The target is the peptidyl-prolyl cis-trans isomerase FKBP53 from Arabidopsis thaliana.

Target sequence: SQVRTYPNGLIVEELSMGKPNGKRADPGKTVSVRYIGKLQKNGKIFDSNIGKSPFKFRLGIGSVIKGWDVGVNGMRVGDKRKLTIPPSMGYGVKGAGGQIPPNSWLTFDVELINVQLEHHHHHH

Starting nanobody binder, numbered sequentially rather than by an antibody scheme: QVQLQESGGGLVQAGGSLRLSCAASGSIGSDDVAGWYRQAPGKQREFVAISYRGSTLYAGSVKGRFTISRDNAKNTVYLQMNSLEPEDTAVYYCNVYDWTDDYWGQGTQVTVSA

The two are predicted to dock like this:
Amino acid sequence: SQVRTYPNGLIVEELSMGKPNGKRADPGKTVSVRYIGKLQKNGKIFDSNIGKSPFKFRLGIGSVIKGWDVGVNGMRVGDKRKLTIPPSMGYGVKGAGGQIPPNSWLTFDVELINVQLEHHHHHH
Amino acid sequence: QVQLQESGGGLVQAGGSLRLSCAASGSIGSDDVAGWYRQAPGKQREFVAISYRGSTLYAGSVKGRFTISRDNAKNTVYLQMNSLEPEDTAVYYCNVYDWTDDYWGQGTQVTVSA
């Protein structure tokens, strides 16, 4: 498996590969994912959408934590990655809700389910 | 193809306990996500619990009362439900997700009477 390590501590690990010719997640596209998020410190799951509709977001525009915008980029449909996300690319000093303490490192197992081509954000 | 068969549902008085079982016809792999979901009449199916690689997550409404467990050697997933309340009345579904396909059971009815 291929592992990419970034200077700020982000680690992107390829866990399994989908079809080689699958649609590619690129900035500007709407992508759908399945995921399980854990605190790195103790392995506790804090969130997952397994059993629910895939989570859709527009890649590369800051609609999700920075670790996802970088870590999902370049996935093809069917790919599964493990993302190890430093606090600076996650929820930082504030944390999130009651489940993610301040300054938490996170891990996510993420599968890319689908990619939709985006039109130029204006209709008609 | 994995088929799931739930058992253990039924009628129980409030405060009581039930243990649901979910037998799989094939292997439940160590990387598979096992879970329980429920659907009350007129509501969307809601998350109850998942188990993945030795860790668990519970819905807030059942935390402390319900326990998910799994026995991969027996290809079985369990839900121990304690301190049952009428609001727990629903059809309970077993799910196994292998990161490619979802497998769902047919559901088992749990009815909690006051």

Every structure and every change in binding described here is computed, not measured.

Quick sanity check on changing the binder's tyrosine 52 to methionine and serine 55 to valine: gain, loss, or wash?

Prediction: A large loss, so the starting design remains the baseline. In its CDR2 loop, Tyr52 lies against target Ile36, Lys38 and Asp109 and hydrogen-bonds to Asp109, while Ser55 touches target Ile45 and hydrogen-bonds to the Gly43 backbone. Both substitutions remove a hydroxyl, which may explain the loss, but the variant cannot be placed reliably and neither change can be blamed alone.

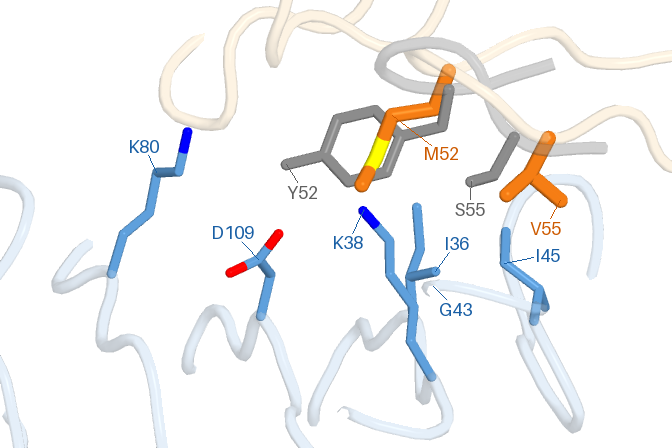
Tyrosine 52 to methionine and serine 55 to valine, with old side chains gray, new ones orange, and target residues including Lys38, Gly43 and Asp109 blue. In every panel, a dashed line is a polar contact in that particular model; the description keeps to bonds found in a majority of the models.

Is binding lower or higher after changing the binder's isoleucine 50 to valine and leucine 57 to isoleucine?

Prediction: Much lower, and the baseline stays. In CDR2, binder Ile50 grazes target Ile45 and Ser48, and Leu57 rests against target Ile45 and Asp47. Both substitutions look conservative, yet this design has no dependable bound structure, so its contacts cannot tell us why.

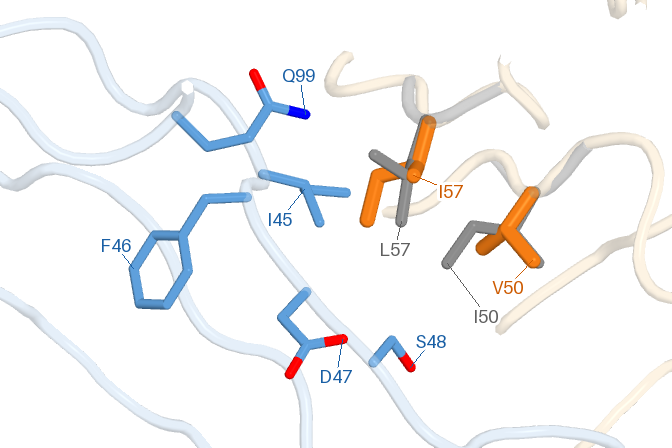
Isoleucine 50 to valine and leucine 57 to isoleucine, overlaid on the baseline pose beside target Ile45, Phe46, Asp47 and Ser48.

Claim: a design changing threonine 56 to phenylalanine and aspartate 101 to glutamate binds about as well as the baseline. True or false?

Prediction: False; it binds better and becomes the baseline, carrying both substitutions forward. Binder position 56 in CDR2 only brushes target Ile45 before and after, and position 101 in CDR3 has no lasting contact either way. The contacts do not explain the gain or show which substitution supplies it.

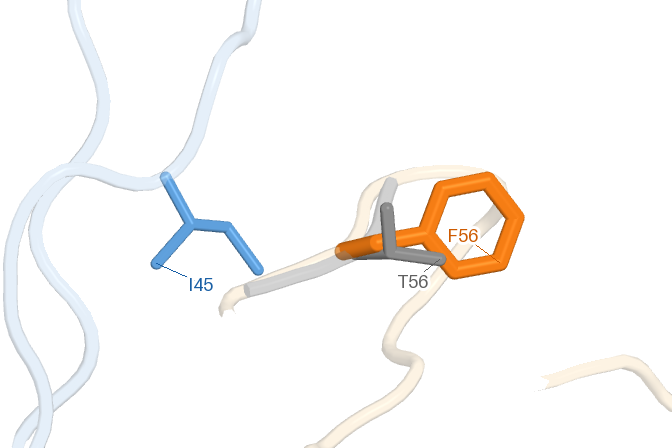
Threonine 56 to phenylalanine beside target Ile45.

Does changing the binder's isoleucine 50 to phenylalanine weaken or strengthen binding?

Prediction: It weakens binding and is not kept. Where isoleucine skims target Ile45 and Ser48, the ring presses on both and reaches Ile36. Elsewhere, however, binder Val33, Leu57 and Trp104 lose their packing against target Ile36, Asp47 and Gly51, respectively. The larger side chain may gain its own contacts by pushing its neighbors away from theirs.

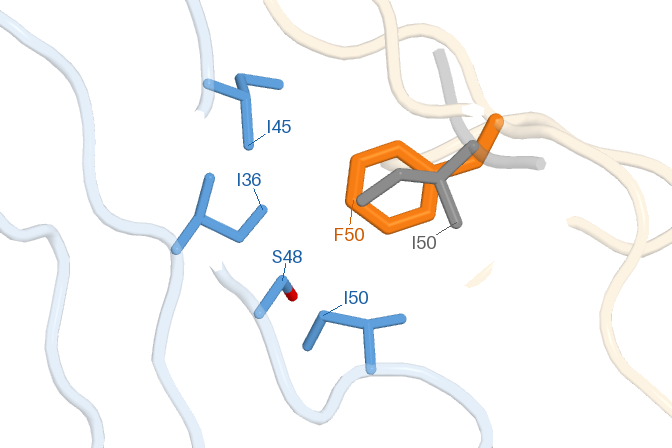
Binder isoleucine 50 to phenylalanine among target Ile36, Ile45, Ser48 and Ile50.

Which direction does binding move when the binder's arginine 53 changes to glutamine?

Prediction: Upward, and this design becomes the baseline. Arg53 in CDR2 hardly meets target Lys38, whereas Gln53 hydrogen-bonds to it. A neutral amide can accept a hydrogen bond from lysine and probably suits this spot better than another positive charge. The gain comes even though binder Asp31 loses its salt bridge to target Lys80.

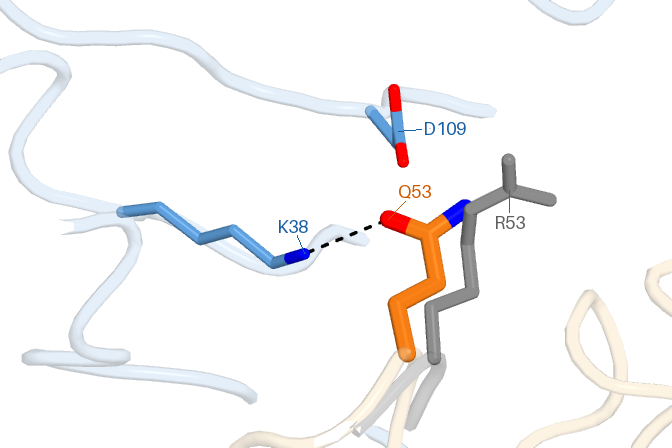
Arginine 53 to glutamine near target Lys38 and Asp109.

Quick check on changing the binder's valine 33 to alanine and tyrosine 97 to serine: gain, loss, or wash?

Prediction: A loss, so neither is kept. Val33 in CDR1 sits against target Ile36 and Ile50, which alanine scarcely reaches. Tyr97 in CDR3 contacts target Ile50 and hydrogen-bonds to Glu111, while serine bonds to target Arg34 instead. Binder Ile50 gains contact with target Ile50, and binder Trp99 with target Arg34 and Tyr35. These additions apparently cannot make up for the lost packing, though each substitution's share is unknown.

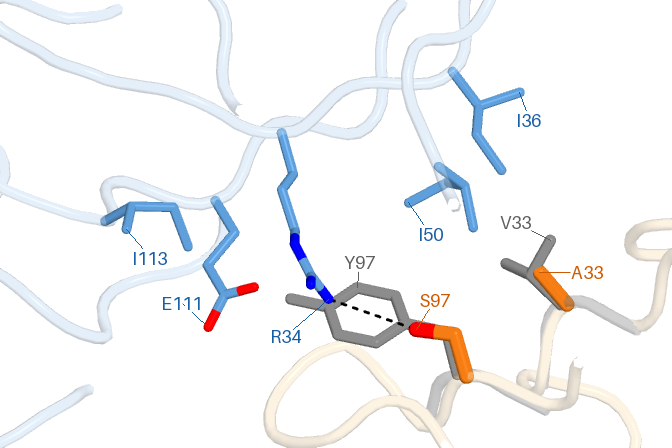
Valine 33 to alanine and tyrosine 97 to serine, with target Arg34, Ile36, Ile50 and Glu111.

Claim: the leucine 57 to serine design and the baseline bind the target about equally. True or false?

Prediction: True, about equally, and the baseline keeps leucine. Binder Ser57 still contacts target Ile45 but gives up Asp47. Since a small polar residue does about as well, leucine's full hydrophobic bulk seems dispensable here.

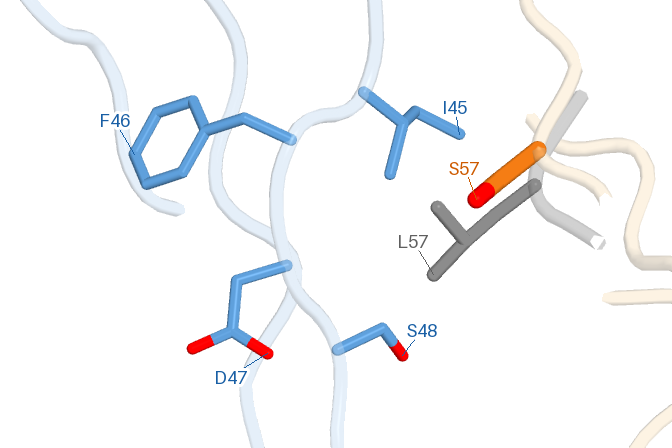
Leucine 57 to serine beside target Ile45, Phe46, Asp47 and Ser48.

Does changing the binder's phenylalanine 56 to aspartate and tryptophan 99 to phenylalanine weaken or strengthen binding?

Prediction: It weakens binding greatly, and the baseline stands. Phe56 only grazes target Ile45, but Trp99 in CDR3 spans target Ile36, Ile50, Lys80, Asp109 and Glu111. No trustworthy pose emerges for the variant. A smaller ring may fail to cover that broad patch, although the new charge at binder position 56 could also contribute.

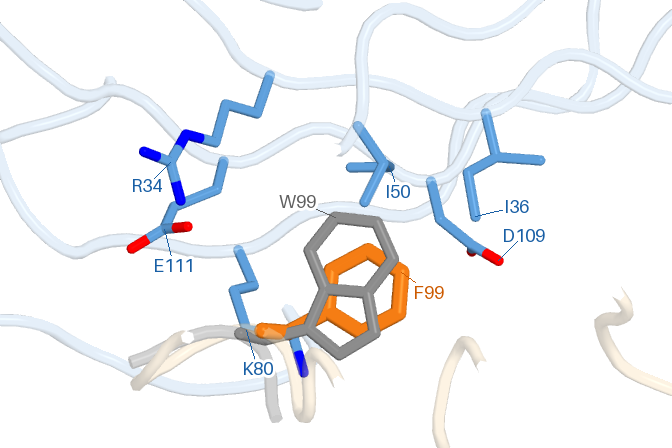
Tryptophan 99 to phenylalanine among target Ile36, Ile50, Lys80, Asp109 and Glu111.

Which direction does binding move when the binder's threonine 100 changes to glycine?

Prediction: Sharply upward, and Gly100 joins the baseline. Both residues make only glancing contact with target Glu111, so the contacts do not account for the gain. Glycine allows backbone angles that threonine disfavors, and it may help CDR3 settle around neighboring Trp99, but that is conjecture.

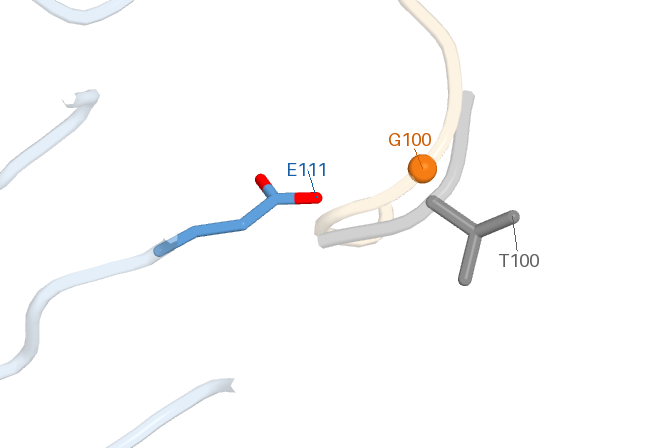
Threonine 100 to glycine near target Glu111.

Quick sanity check on changing the binder's serine 55 to aspartate and asparagine 95 to serine: gain, loss, or wash?

Prediction: A loss, and both are dropped. Asp55 keeps contact with target Ile45 and forms a salt bridge with Lys38, but lacks serine's hydrogen bond to the target Gly43 backbone. In CDR3, Ser95 loses asparagine's faint contact with target Ile50. The backbone bond may be worth more than an exposed charge pair, though the two substitutions cannot be separated.

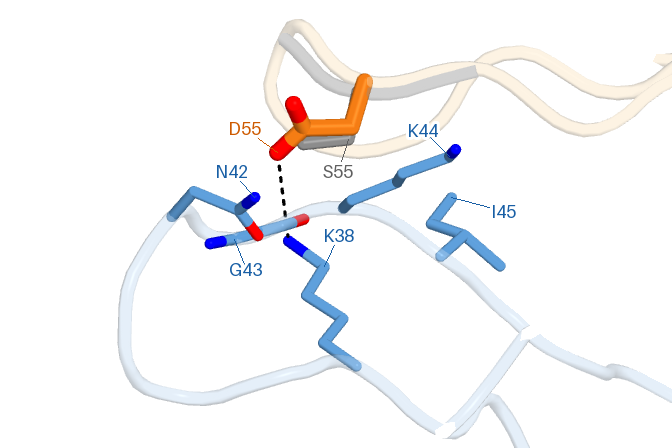
Serine 55 to aspartate near target Lys38, Gly43 and Ile45.

Is binding lower or higher after changing the binder's leucine 57 to isoleucine on its own?

Prediction: Much lower, so leucine stays. Ile57 still meets target Ile45 but trades Asp47 for Phe46. Losing Asp47 is unlikely to be the whole reason, because serine loses it at no clear cost. More plausibly, isoleucine's branch next to the backbone fits poorly, as neither leucine nor serine branches there. This substitution could also account for the earlier loss alongside isoleucine 50 to valine.

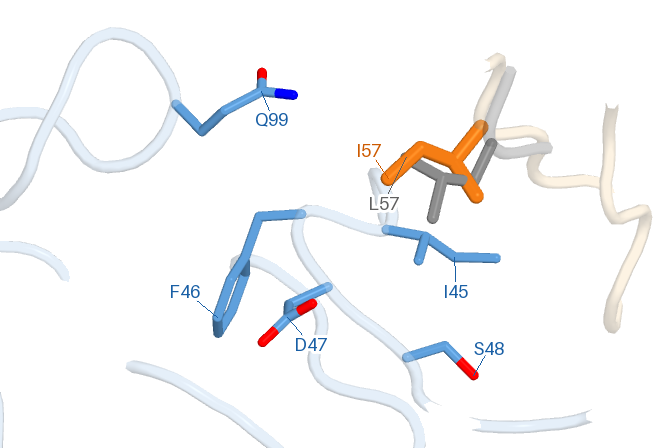
Leucine 57 to isoleucine beside target Ile45, Phe46 and Asp47.

Claim: the glutamine 53 to glycine design and the baseline bind the target about equally. True or false?

Prediction: False; the variant binds worse and is set aside. Binder Gly53 remains at the fringe of target Lys38 but has no side chain to hydrogen-bond with it. This suggests that glutamine offers more than the removal of arginine's charge, with the amide itself probably helping.

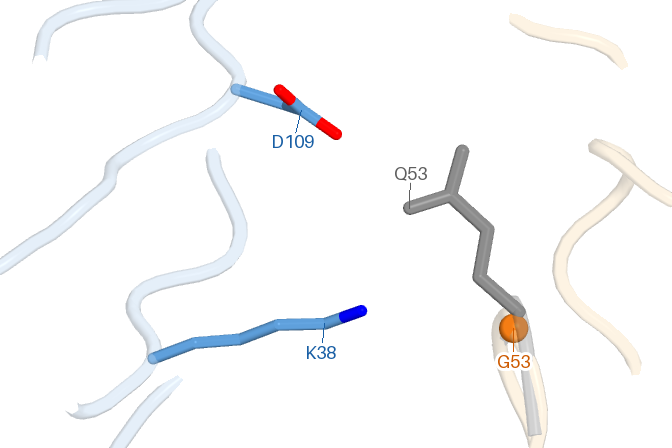
Glutamine 53 to glycine near target Lys38 and Asp109.

Does changing the binder's tyrosine 52 to alanine and leucine 57 to glycine weaken or strengthen binding?

Prediction: It weakens binding greatly, leaving the baseline unchanged. Ala52 loses the hydrogen bond to target Asp109 and only skims Ile36, Lys38 and Ile45, while Gly57 scarcely reaches target Ile45. Binder Ile50 and Ser55 pick up packing, but Gln53 loses its bond to target Lys38 and Tyr97 its contact with target Arg34. Given the tolerance for serine at 57, the missing tyrosine is the likelier cause, though glycine could also loosen CDR2.

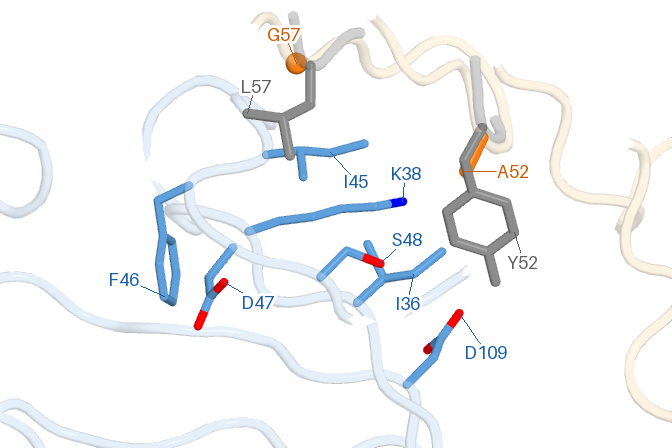
Tyrosine 52 to alanine and leucine 57 to glycine, with target Ile36, Lys38, Ile45, Asp47 and Asp109.

Which direction does binding move on changing the binder's asparagine 95 to arginine and aspartate 102 to glycine?

Prediction: Steeply downward, and neither is carried forward. Arg95 lies against target Gly51 in place of asparagine's light touch on target Ile50, and Gly102 gives up the salt bridge to target Arg34. Together they make CDR3 more positive near a target arginine, which is plausibly unfavorable, but either could dominate.

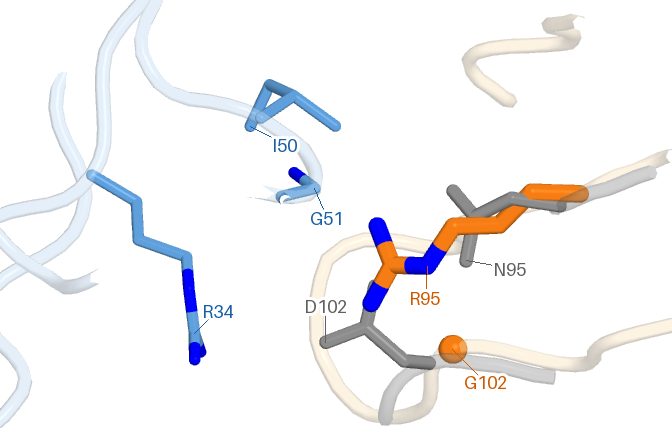
Asparagine 95 to arginine and aspartate 102 to glycine, with target Arg34, Ile50 and Gly51.

Quick check on changing the binder's phenylalanine 56 to methionine: gain, loss, or wash?

Prediction: A wash, and Phe56 stays in the baseline. Both hydrophobic side chains merely brush target Ile45, so an aromatic ring does not appear necessary at this edge of the interface.

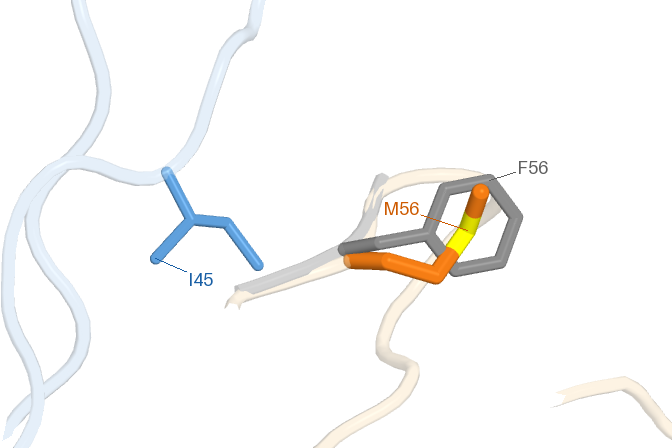
Phenylalanine 56 to methionine beside target Ile45.

Is binding lower or higher after changing the binder's tyrosine 97 to glycine?

Prediction: Far lower, so tyrosine is retained. Its ring rests against target Arg34 and Ile50 while it hydrogen-bonds to Glu111, and glycine maintains none of this. Binder Val33 also loses its packing against target Ile36, and a new salt bridge from binder Asp98 to target Lys80 does not compensate. Tyrosine seems to suit this mixed surface by offering both a flat face and a polar tip.

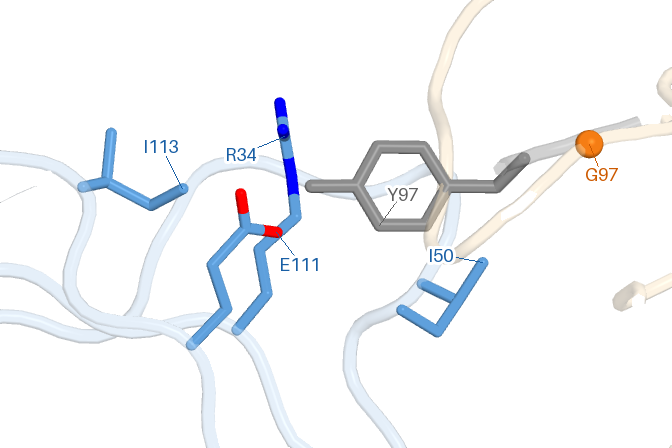
Tyrosine 97 to glycine among target Arg34, Ile50, Glu111 and Ile113.

Claim: a design changing tyrosine 97 to tryptophan and tryptophan 99 to arginine binds about as well as the baseline. True or false?

Prediction: False; it binds far worse, and the baseline holds. The original rings both contact target Ile50, with Tyr97 bonding to target Glu111 and Trp99 reaching target Ile36 and Lys80. The variant's placement is too uncertain to read contacts from. Tryptophan lacks tyrosine's hydroxyl, and arginine would bring positive charge to isoleucines and a lysine, so either might be responsible.

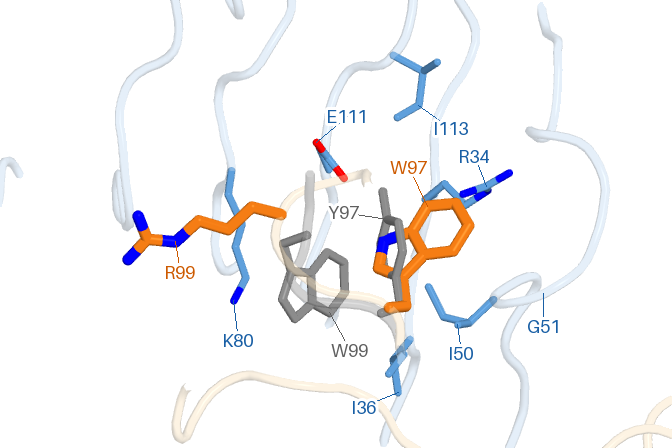
Tyrosine 97 to tryptophan and tryptophan 99 to arginine, overlaid on the baseline pose with target Arg34, Ile36, Ile50, Lys80 and Glu111.

The best design overall combines arginine 53 to glutamine, threonine 56 to phenylalanine, threonine 100 to glycine and aspartate 101 to glutamate. It is predicted to bind far better than the starting nanobody, and its interface is modelled with confidence.

Final sequence: QVQLQESGGGLVQAGGSLRLSCAASGSIGSDDVAGWYRQAPGKQREFVAISYQGSFLYAGSVKGRFTISRDNAKNTVYLQMNSLEPEDTAVYYCNVYDWGEDYWGQGTQVTVSA

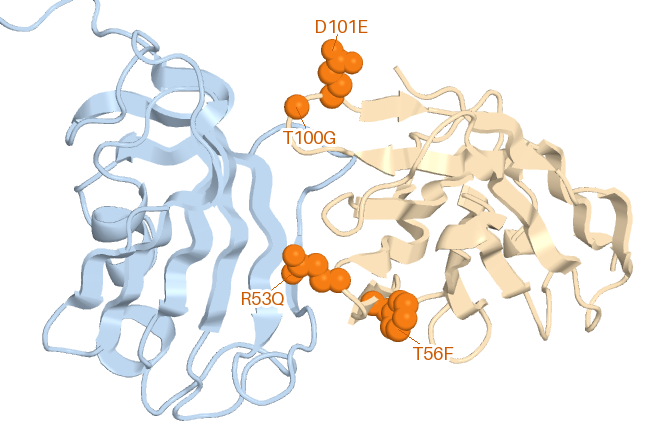
The whole final complex, with the target pale blue, the binder pale orange, and side chains that differ from the start as orange spheres.

Against this target, the predictions favor a binder that covers Ile36, Ile45 and Ile50 while offering polar partners to the charged residues around them. Binder Tyr52, Tyr97 and Trp99 appear to carry the interface with large aromatic side chains, the tyrosines also bonding to target Asp109 and Glu111. The evidence is most direct for Tyr97, since the others change only in pairs. With the same caution, the predictions favor hydrophobic Val33, a small hydrogen-bond donor at 55 for the target Gly43 backbone, and acidic Asp102 opposite target Arg34. Framework residues Tyr37, Phe47 and Trp104 meet the target loop from Ile50 to Lys52, but are untested.

The clearest predicted gains come from a neutral amide at binder position 53, facing target Lys38, and from glycine at 100, which hardly contacts the target. Position 56 accepts phenylalanine or methionine, and 57 accepts leucine or serine. The predictions disfavor isoleucine at 57, phenylalanine at binder position 50, glycine at 53, and designs that shrink the central aromatic residues, even when new contacts appear elsewhere.